Scientist: The target is an endolysin from Caudoviricetes.

Target sequence: MIDTLKKAFSLLPPKMNTQAAAQVVLAICYQESHLRTRRQIGGGPARGLAQFEKGNQASKGGVWGVMNHYIVGPIAKAVCEQLGVKSDVDSVYNELEFNDVLAFALARLLLWTSPAPLPTTQQAAWDVYLKTWNPGKPRPADWPQSWLAARGLVDGQ

Starting minibinder sequence: MASEEVRRVRAALAKLLEALLEFAEKNPHGGIPDPDDREEIKALAREFKRQEKRLKRARARQRRAQ

Predicted starting complex, target first:
Amino acid sequence: MIDTLKKAFSLLPPKMNTQAAAQVVLAICYQESHLRTRRQIGGGPARGLAQFEKGNQASKGGVWGVMNHYIVGPIAKAVCEQLGVKSDVDSVYNELEFNDVLAFALARLLLWTSPAPLPTTQQAAWDVYLKTWNPGKPRPADWPQSWLAARGLVDGQ
Amino acid sequence: MASEEVRRVRAALAKLLEALLEFAEKNPHGGIPDPDDREEIKALAREFKRQEKRLKRARARQRRAQ
């Protein structure tokens, strides 16, 4: 898992590739998928370890939001090119189920779109997660475990 | 001619992507307090989109010429 995340971050600008960012991305992915689920349980639309929905122009969220973001969108398209993935929203969305490198890279880019600095505490990271992922069913009681699990993965490096 | 057009537009996109990457490196998150920086990145993003549309059209012309 951590080697896959390191690969993903290697495709991004160097300042996005930090241990602090790795902990935040891993915590969010643990919260969303337990780092196991790549197709949403119950037949829902979320895909990949970061549980992206496809999104659209009306919602401006999900894969659509990242790929059409005025700063990270071009960076995401460059990541897709390096991974041999077509960069249209449908192709990216479908690839997320099968490509953990892409999932981690898009998660890091989504995190970048926050107007807040990269969080370094459990509570600050929860607040950024809520604003960037906007989960339909937030599970705040689960977050301490997700944050600690992510710290353990990063510290075991 | 059409092949040359595609190459020119791809070169322009590569330069614009480099500028966006340098901006993202300078600004580690999406909060951009300096209004001059905000206008700079908006201009780069607009130009990037313009060149993407040109590439799509240039590739269509290239296919017709083949």

Every structure we discuss, and every gain, loss or unchanged result, is a computed estimate rather than a measurement.

The first trial puts proline in place of the binder's Gly30. What happens?

Colleague: The modelled interaction gets much weaker. Gly30 sits in the loop between the binder's helices, where its backbone hydrogen-bonds to the backbones of the target's Trp112 and Ser114. With proline, the binder has no reliable placement on the target. Glycine can adopt backbone angles that other residues find difficult, so I infer that this loop needs its freedom or its small size. The starting design remains the running best.

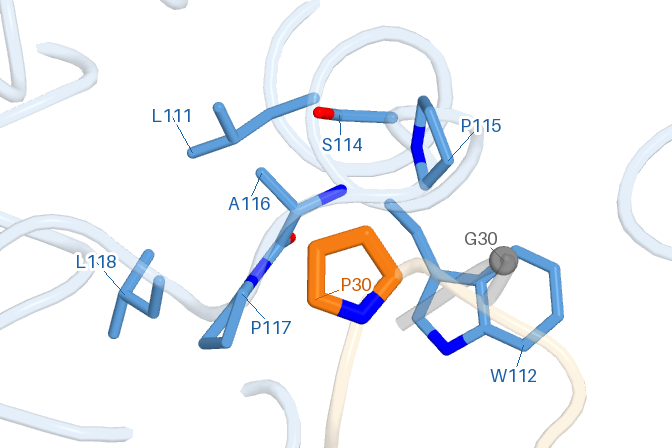
Proline in place of Gly30, overlaid on the earlier pose near target Trp112, Ser114 and Pro115, with the old side chain gray, the new one orange and target residues blue. Each close-up shows one of several predicted models, with close polar atoms joined by dashes; the text follows the consensus of the predictions, so the two can differ.

Scientist: What about tyrosine in place of Ala24, together with valine in place of Phe48?

Colleague: That pair is predicted to be very damaging. Ala24, in the binder's first helix, only grazes the target's Pro13, Met16, Ile75 and Trp112, while Phe48, in the second helix, rests against target Pro74. The variant gives no trustworthy bound structure. Tyrosine may be too large for that hydrophobic recess, and valine too short to reach Pro74, but this trial cannot separate the effects.

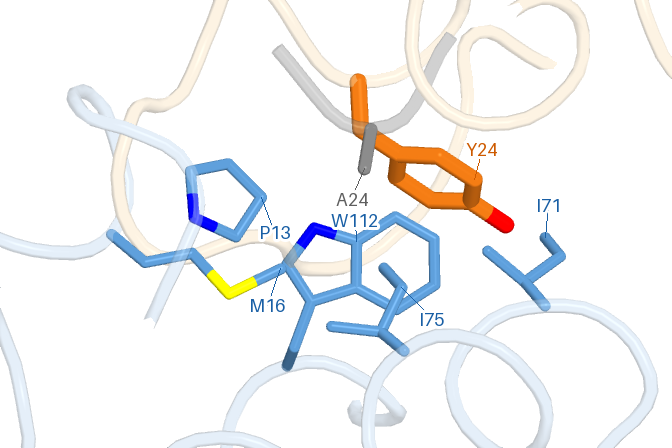
Tyrosine in place of Ala24, overlaid on the earlier pose among target Pro13, Met16, Ile71, Ile75 and Trp112.

Scientist: Back in the binder's loop, how does arginine in place of Gly31 fare?

Colleague: It is predicted to be tolerated, with essentially no change. Gly31 lies just within reach of the target's Ser114 and Pro115, and arginine lays its side chain against Pro115. There seems to be room for a side chain here, but the added contact brings no evident benefit, so the change is not carried forward.

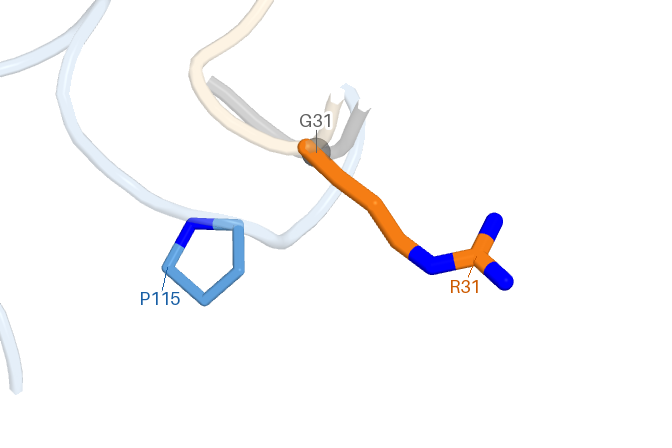
Arginine in place of Gly31, beside target Pro115.

Scientist: And isoleucine in place of Leu17, in the first helix?

Colleague: That variant is expected to be a much weaker binder. Leu17 leans on the target's Pro74, and with isoleucine the complex can no longer be modelled with confidence. The two side chains are the same size and both hydrophobic, but isoleucine branches closer to the backbone. Shape may therefore matter here, although the contacts don't explain so large an effect.

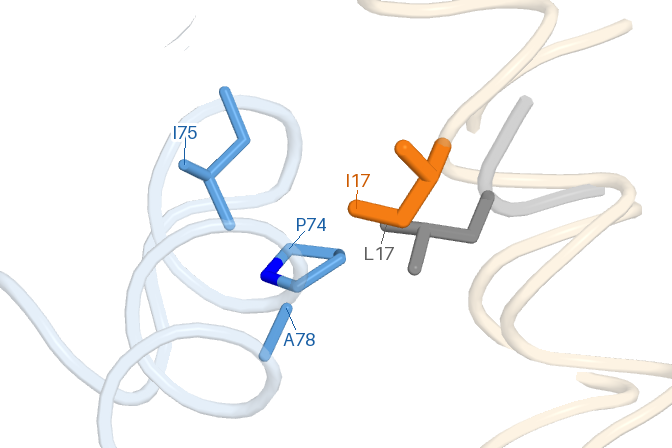
Isoleucine in place of Leu17, near target Pro74, Ile75 and Ala78.

Scientist: What does tryptophan in place of Pro28 do?

Colleague: It is predicted to weaken binding greatly. Pro28 belongs to the binder's loop, and its backbone hydrogen-bonds to the target's Trp112. The variant has no dependable docking position. Even a backbone bond can depend on the side chain: proline's ring may hold the loop in a suitable shape, or tryptophan may simply be too bulky.

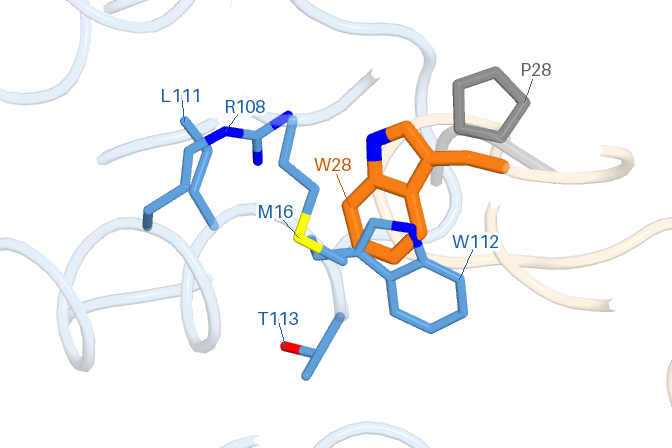
Tryptophan in place of Pro28, overlaid on the earlier pose near target Met16, Arg108 and Trp112.

Scientist: In the second helix, what comes of alanine in place of Glu52?

Colleague: The modelled interaction becomes far weaker. Glu52 forms a salt bridge with the target's Lys77, which a short, uncharged alanine cannot supply, and no convincing bound arrangement emerges. The charge pair probably helps anchor this helix.

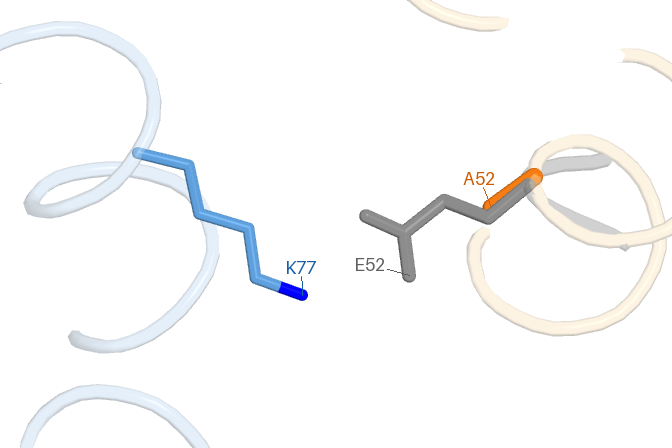
Alanine in place of Glu52, overlaid on the earlier pose beside target Lys77.

Scientist: Suppose the binder has arginine in place of Glu25 and histidine in place of Phe48.

Colleague: Together they are predicted to be severely damaging. Glu25, at the end of the first helix, lies against the target's Pro14 and Lys15 and hydrogen-bonds to the Lys15 backbone, while Phe48 covers target Pro74. After the changes, the binder's position is uncertain. Arginine brings positive charge near a lysine, and histidine offers a smaller, more polar ring, so either could be responsible.

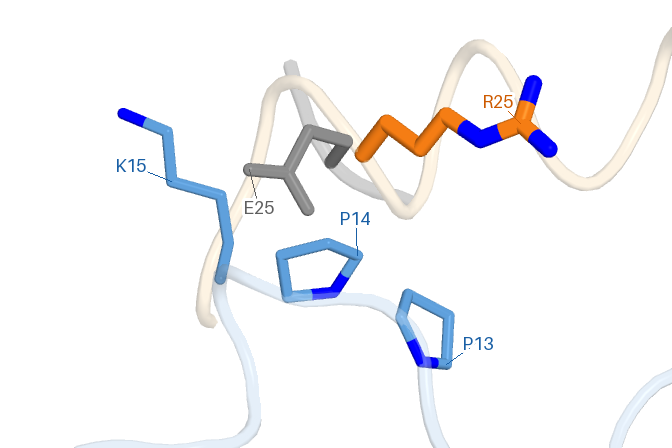
Arginine in place of Glu25, near target Pro13, Pro14 and Lys15.

Scientist: How about glutamine in place of Leu17, with phenylalanine in place of His29?

Colleague: A far weaker binder is expected. His29, in the loop, hydrogen-bonds to the backbone of target Pro115 and sits against Ala116 and Pro117. Phenylalanine keeps a ring but cannot make that bond, and glutamine puts a polar group where leucine meets target Pro74. With no reliable model of the complex, both remain plausible causes. The starting design is still the running best.

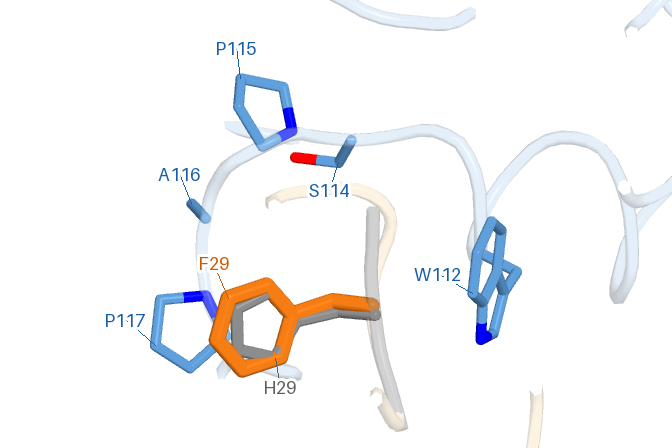
Phenylalanine in place of His29, near target Pro115, Ala116 and Pro117.

Scientist: What happens with tryptophan in place of Phe48?

Colleague: This change is predicted to strengthen binding, and the variant becomes the running best. Both the old and the new side chain rest on the target's Pro74, so no new partner accounts for the gain. Aromatic faces pair well with proline rings, and tryptophan's broader face may cover this one more fully.

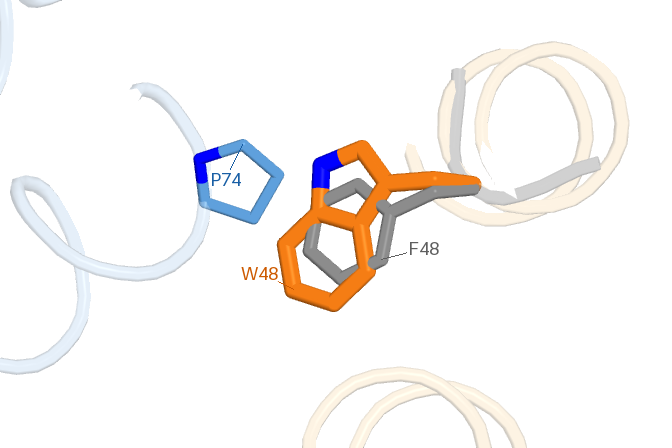
Tryptophan in place of Phe48, beside target Pro74.

Scientist: With Trp48 carried forward, what does serine in place of Glu52 do?

Colleague: The modelled interaction gets weaker, so Glu52 stays. The salt bridge to the target's Lys77 disappears, and serine finds no lasting contact. As with alanine, the likely problem is the loss of glutamate's charge and reach, which a small polar group does not replace.

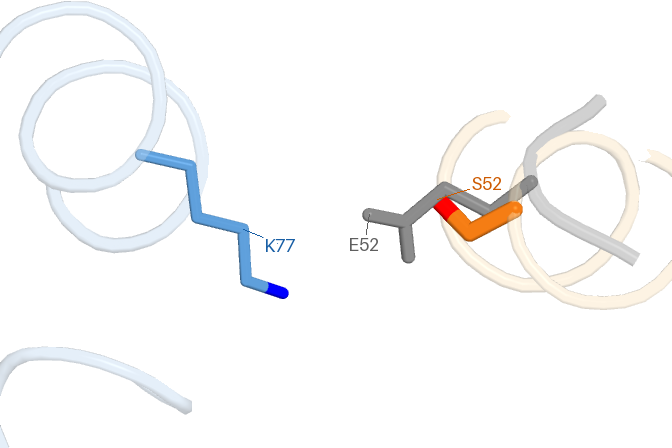
Serine in place of Glu52, near target Lys77.

Scientist: And leucine in place of Gly30?

Colleague: It is predicted to be highly damaging. The backbone hydrogen bonds to the target's Trp112 and Ser114 survive, and leucine even adds side-chain contact with Trp112 and Thr113, so the contacts alone don't explain the result. Taken with the proline trial, it suggests that the loop accommodates anything beyond glycine only with strain or crowding.

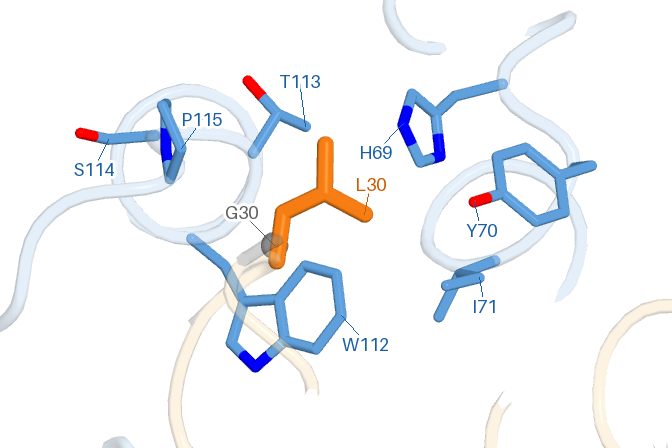
Leucine in place of Gly30, near target Trp112, Thr113 and Ser114.

Scientist: How does phenylalanine in place of Leu17 compare with the running best?

Colleague: It is expected to be a weaker binder. In the running best, Leu17 sits against the target's Ala78, and phenylalanine reaches Pro74 and Ile75 as well. Its neighbours on the binder also shift: Leu20 gains contact with target Ile71, but Leu21 loses target Ile75 and Glu25 loses target Pro14. The larger ring may make its own contacts at the expense of the fit along the helix.

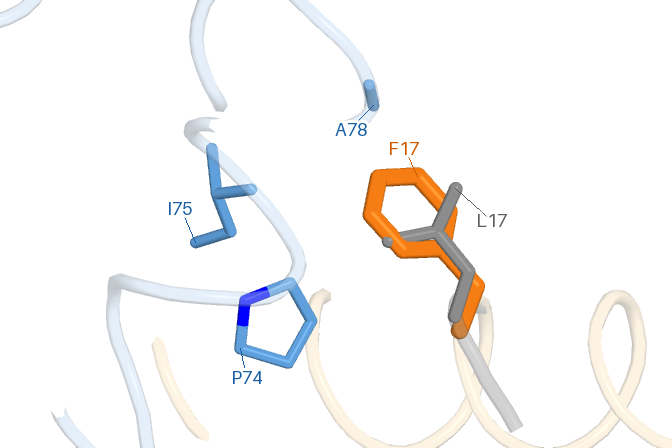
Phenylalanine in place of Leu17, beside target Pro74, Ile75 and Ala78.

Scientist: What about valine in place of Phe23 and alanine in place of Glu25?

Colleague: These first-helix changes are predicted to weaken binding sharply. Phe23 brushes the target's Ile71, whereas valine has no consistent partner. Glu25 here lies along target Pro13, Pro14 and Lys15 and hydrogen-bonds with Lys15, while alanine only skims Pro13 and Lys15. Elsewhere, the backbone of binder Pro28 gains a hydrogen bond to target Arg108, and binder Glu52 settles against target Lys77. Losing the Glu25 contacts is a plausible cause, but neither change is tested alone.

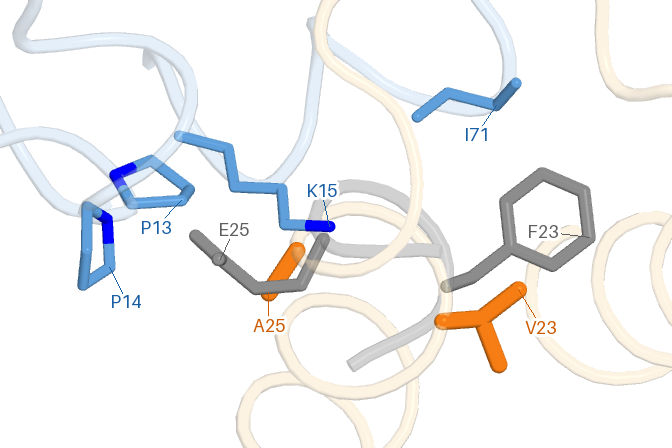
Alanine in place of Glu25 and valine in place of Phe23, with target Pro13, Pro14, Lys15 and Ile71.

Scientist: Then take glutamine in place of Arg10, with arginine in place of Glu25.

Colleague: The modelled interaction gets much weaker. Arg10, in the first helix, forms a salt bridge with the target's Glu81, which neutral glutamine cannot reproduce. Arginine again reverses the charge beside target Lys15, and again the binder cannot be placed with any certainty. Every replacement of Glu25 so far comes with another change, so its own importance remains an inference.

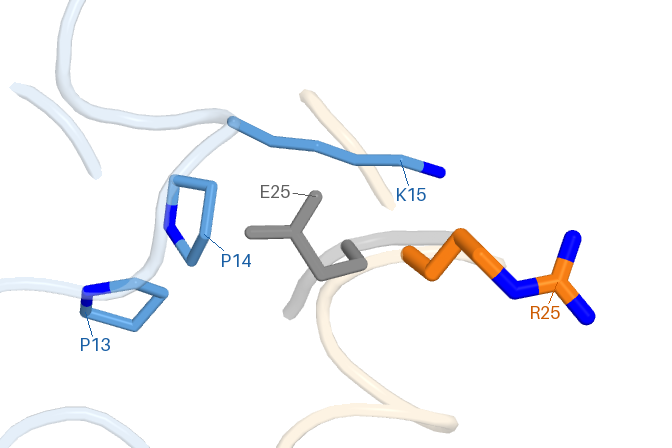
Arginine in place of Glu25, alongside target Pro13, Pro14 and Lys15.

Scientist: What is the outcome for aspartate in place of Asn27?

Colleague: That is predicted to be very damaging. Asn27, in the binder's loop, hydrogen-bonds through its backbone to the target's Trp112, and the variant yields no credible complex. Aspartate has the same backbone, so that bond offers no direct explanation. Perhaps the negative charge, or the loss of the side-chain amide, disturbs the loop's shape.

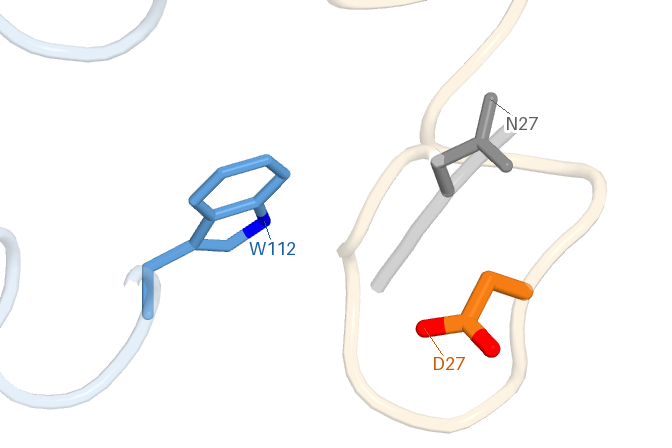
Aspartate in place of Asn27, overlaid on the earlier pose beside target Trp112.

Scientist: And glutamine in place of Leu20, combined with asparagine in place of Glu52?

Colleague: The combination is expected to give a much weaker binder. Leu20, in the first helix, contacts the target's Pro74. Glutamine keeps that contact, adds Ile71 and hydrogen-bonds to the Tyr70 backbone, and binder Trp48 also reaches target Tyr70. However, asparagine loses the salt bridge to target Lys77. The binder also loses the bridge from Arg10 to target Glu81, the contact of Leu17 with target Ala78, and the bond from Pro28 to target Trp112. Those scattered losses suggest that the whole binder sits less well, though I can't assign that to either change.

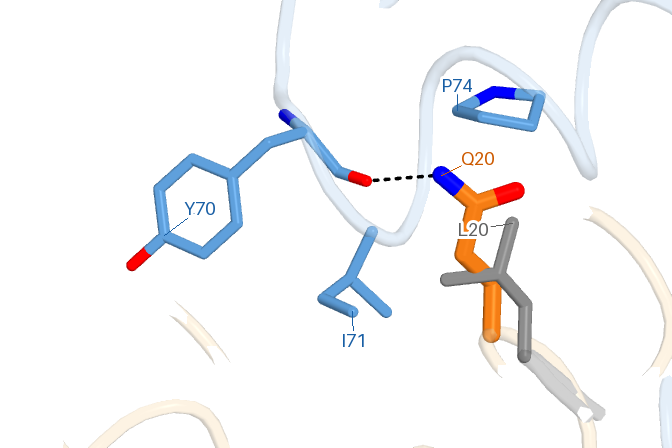
Glutamine in place of Leu20, near target Tyr70, Ile71 and Pro74.

Scientist: The running best still differs from the start only by Trp48. What does valine in place of Ala24 do?

Colleague: It is predicted to be advantageous, and it joins Trp48 in the running best. Where alanine hardly reaches the target, valine nestles against Pro13, Ile75 and Trp112. Binder Leu20 also picks up target Ile71 and Ile75. There are costs, since Leu17 leaves target Ala78, and Glu25 loses both target Pro14 and its bond to the Lys15 backbone. I infer that filling the hydrophobic recess outweighs them. The earlier tyrosine may overfill it, though that trial also changes position 48.

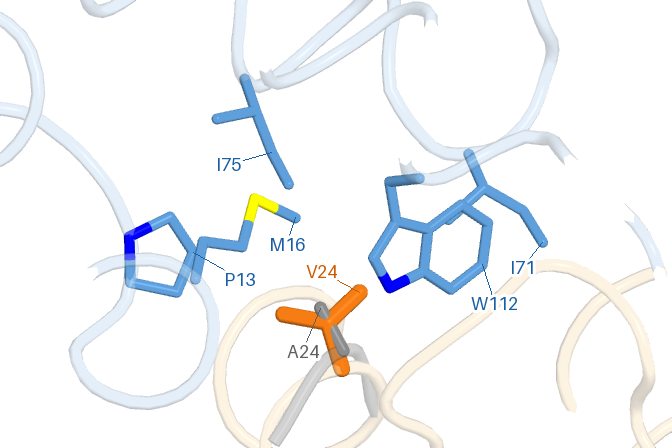
Valine in place of Ala24, among target Pro13, Met16, Ile71, Ile75 and Trp112.

Scientist: On that design, what about isoleucine in place of Leu20 and arginine in place of Lys42?

Colleague: The modelled interaction gets stronger, and both changes are kept. Isoleucine meets the same target residues as leucine, namely Ile71, Pro74 and Ile75. In the binder's second helix, Lys42 has no persistent contact, and arginine only just reaches target Tyr70. A snugger hydrophobic fit or that light touch could contribute, but the contacts change too little to say which.

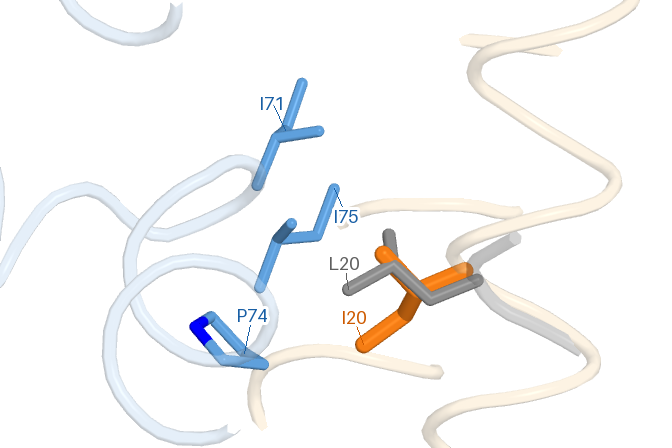
Isoleucine in place of Leu20, beside target Ile71, Pro74 and Ile75.

Scientist: Which design is the best overall?

Colleague: The one carrying Ile20, Val24, Arg42 and Trp48. It is expected to be a much stronger binder than the starting design, and its interface is modelled with confidence.

Final sequence: MASEEVRRVRAALAKLLEAILEFVEKNPHGGIPDPDDREEIRALAREWKRQEKRLKRARARQRRAQ

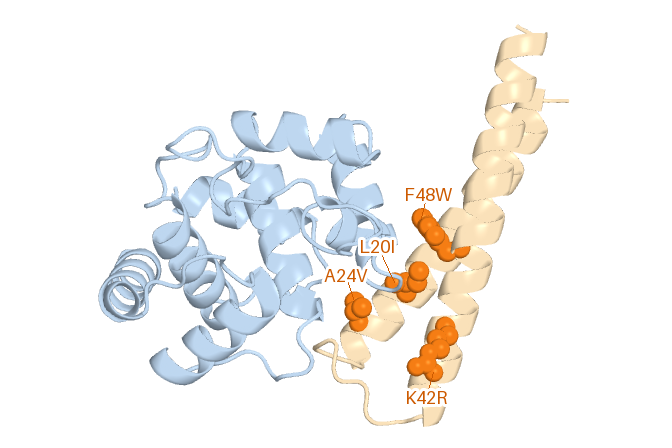
The whole final complex, with the target pale blue, the binder pale orange and the side chains that differ from the start as orange spheres.

Scientist: So what does this target want from a binder?

Colleague: The predictions favor closely fitted hydrophobic side chains over the target's Ile71, Pro74 and Ile75 and the nearby Pro13, Met16 and Trp112. The binder's first helix supplies Leu17, Ile20, Leu21, Phe23 and Val24. Its second helix puts Trp48 on target Pro74, and Ile41 and Ala45 on target Tyr70. The clearest gains come from modest enlargements, to valine at 24 and tryptophan at 48, while position 17 prefers leucine to isoleucine or phenylalanine.

They also favor keeping the binder's loop of Asn27, Pro28, His29 and Gly30, which hydrogen-bonds to the target's Trp112, Ser114 and Pro115. Glu52 is best left negatively charged opposite target Lys77. Keeping Arg10 opposite target Glu81 and Glu25 beside target Lys15 also looks sensible, although the evidence for those, as for His29, comes from paired changes.

The changes to avoid, on these predictions, are replacing Gly30, adding bulk at 28 or negative charge at 27, removing the salt bridges, and probably putting polar side chains on the hydrophobic face. Extra contacts alone are a poor guide, because several variants gain them and are still predicted to bind more weakly.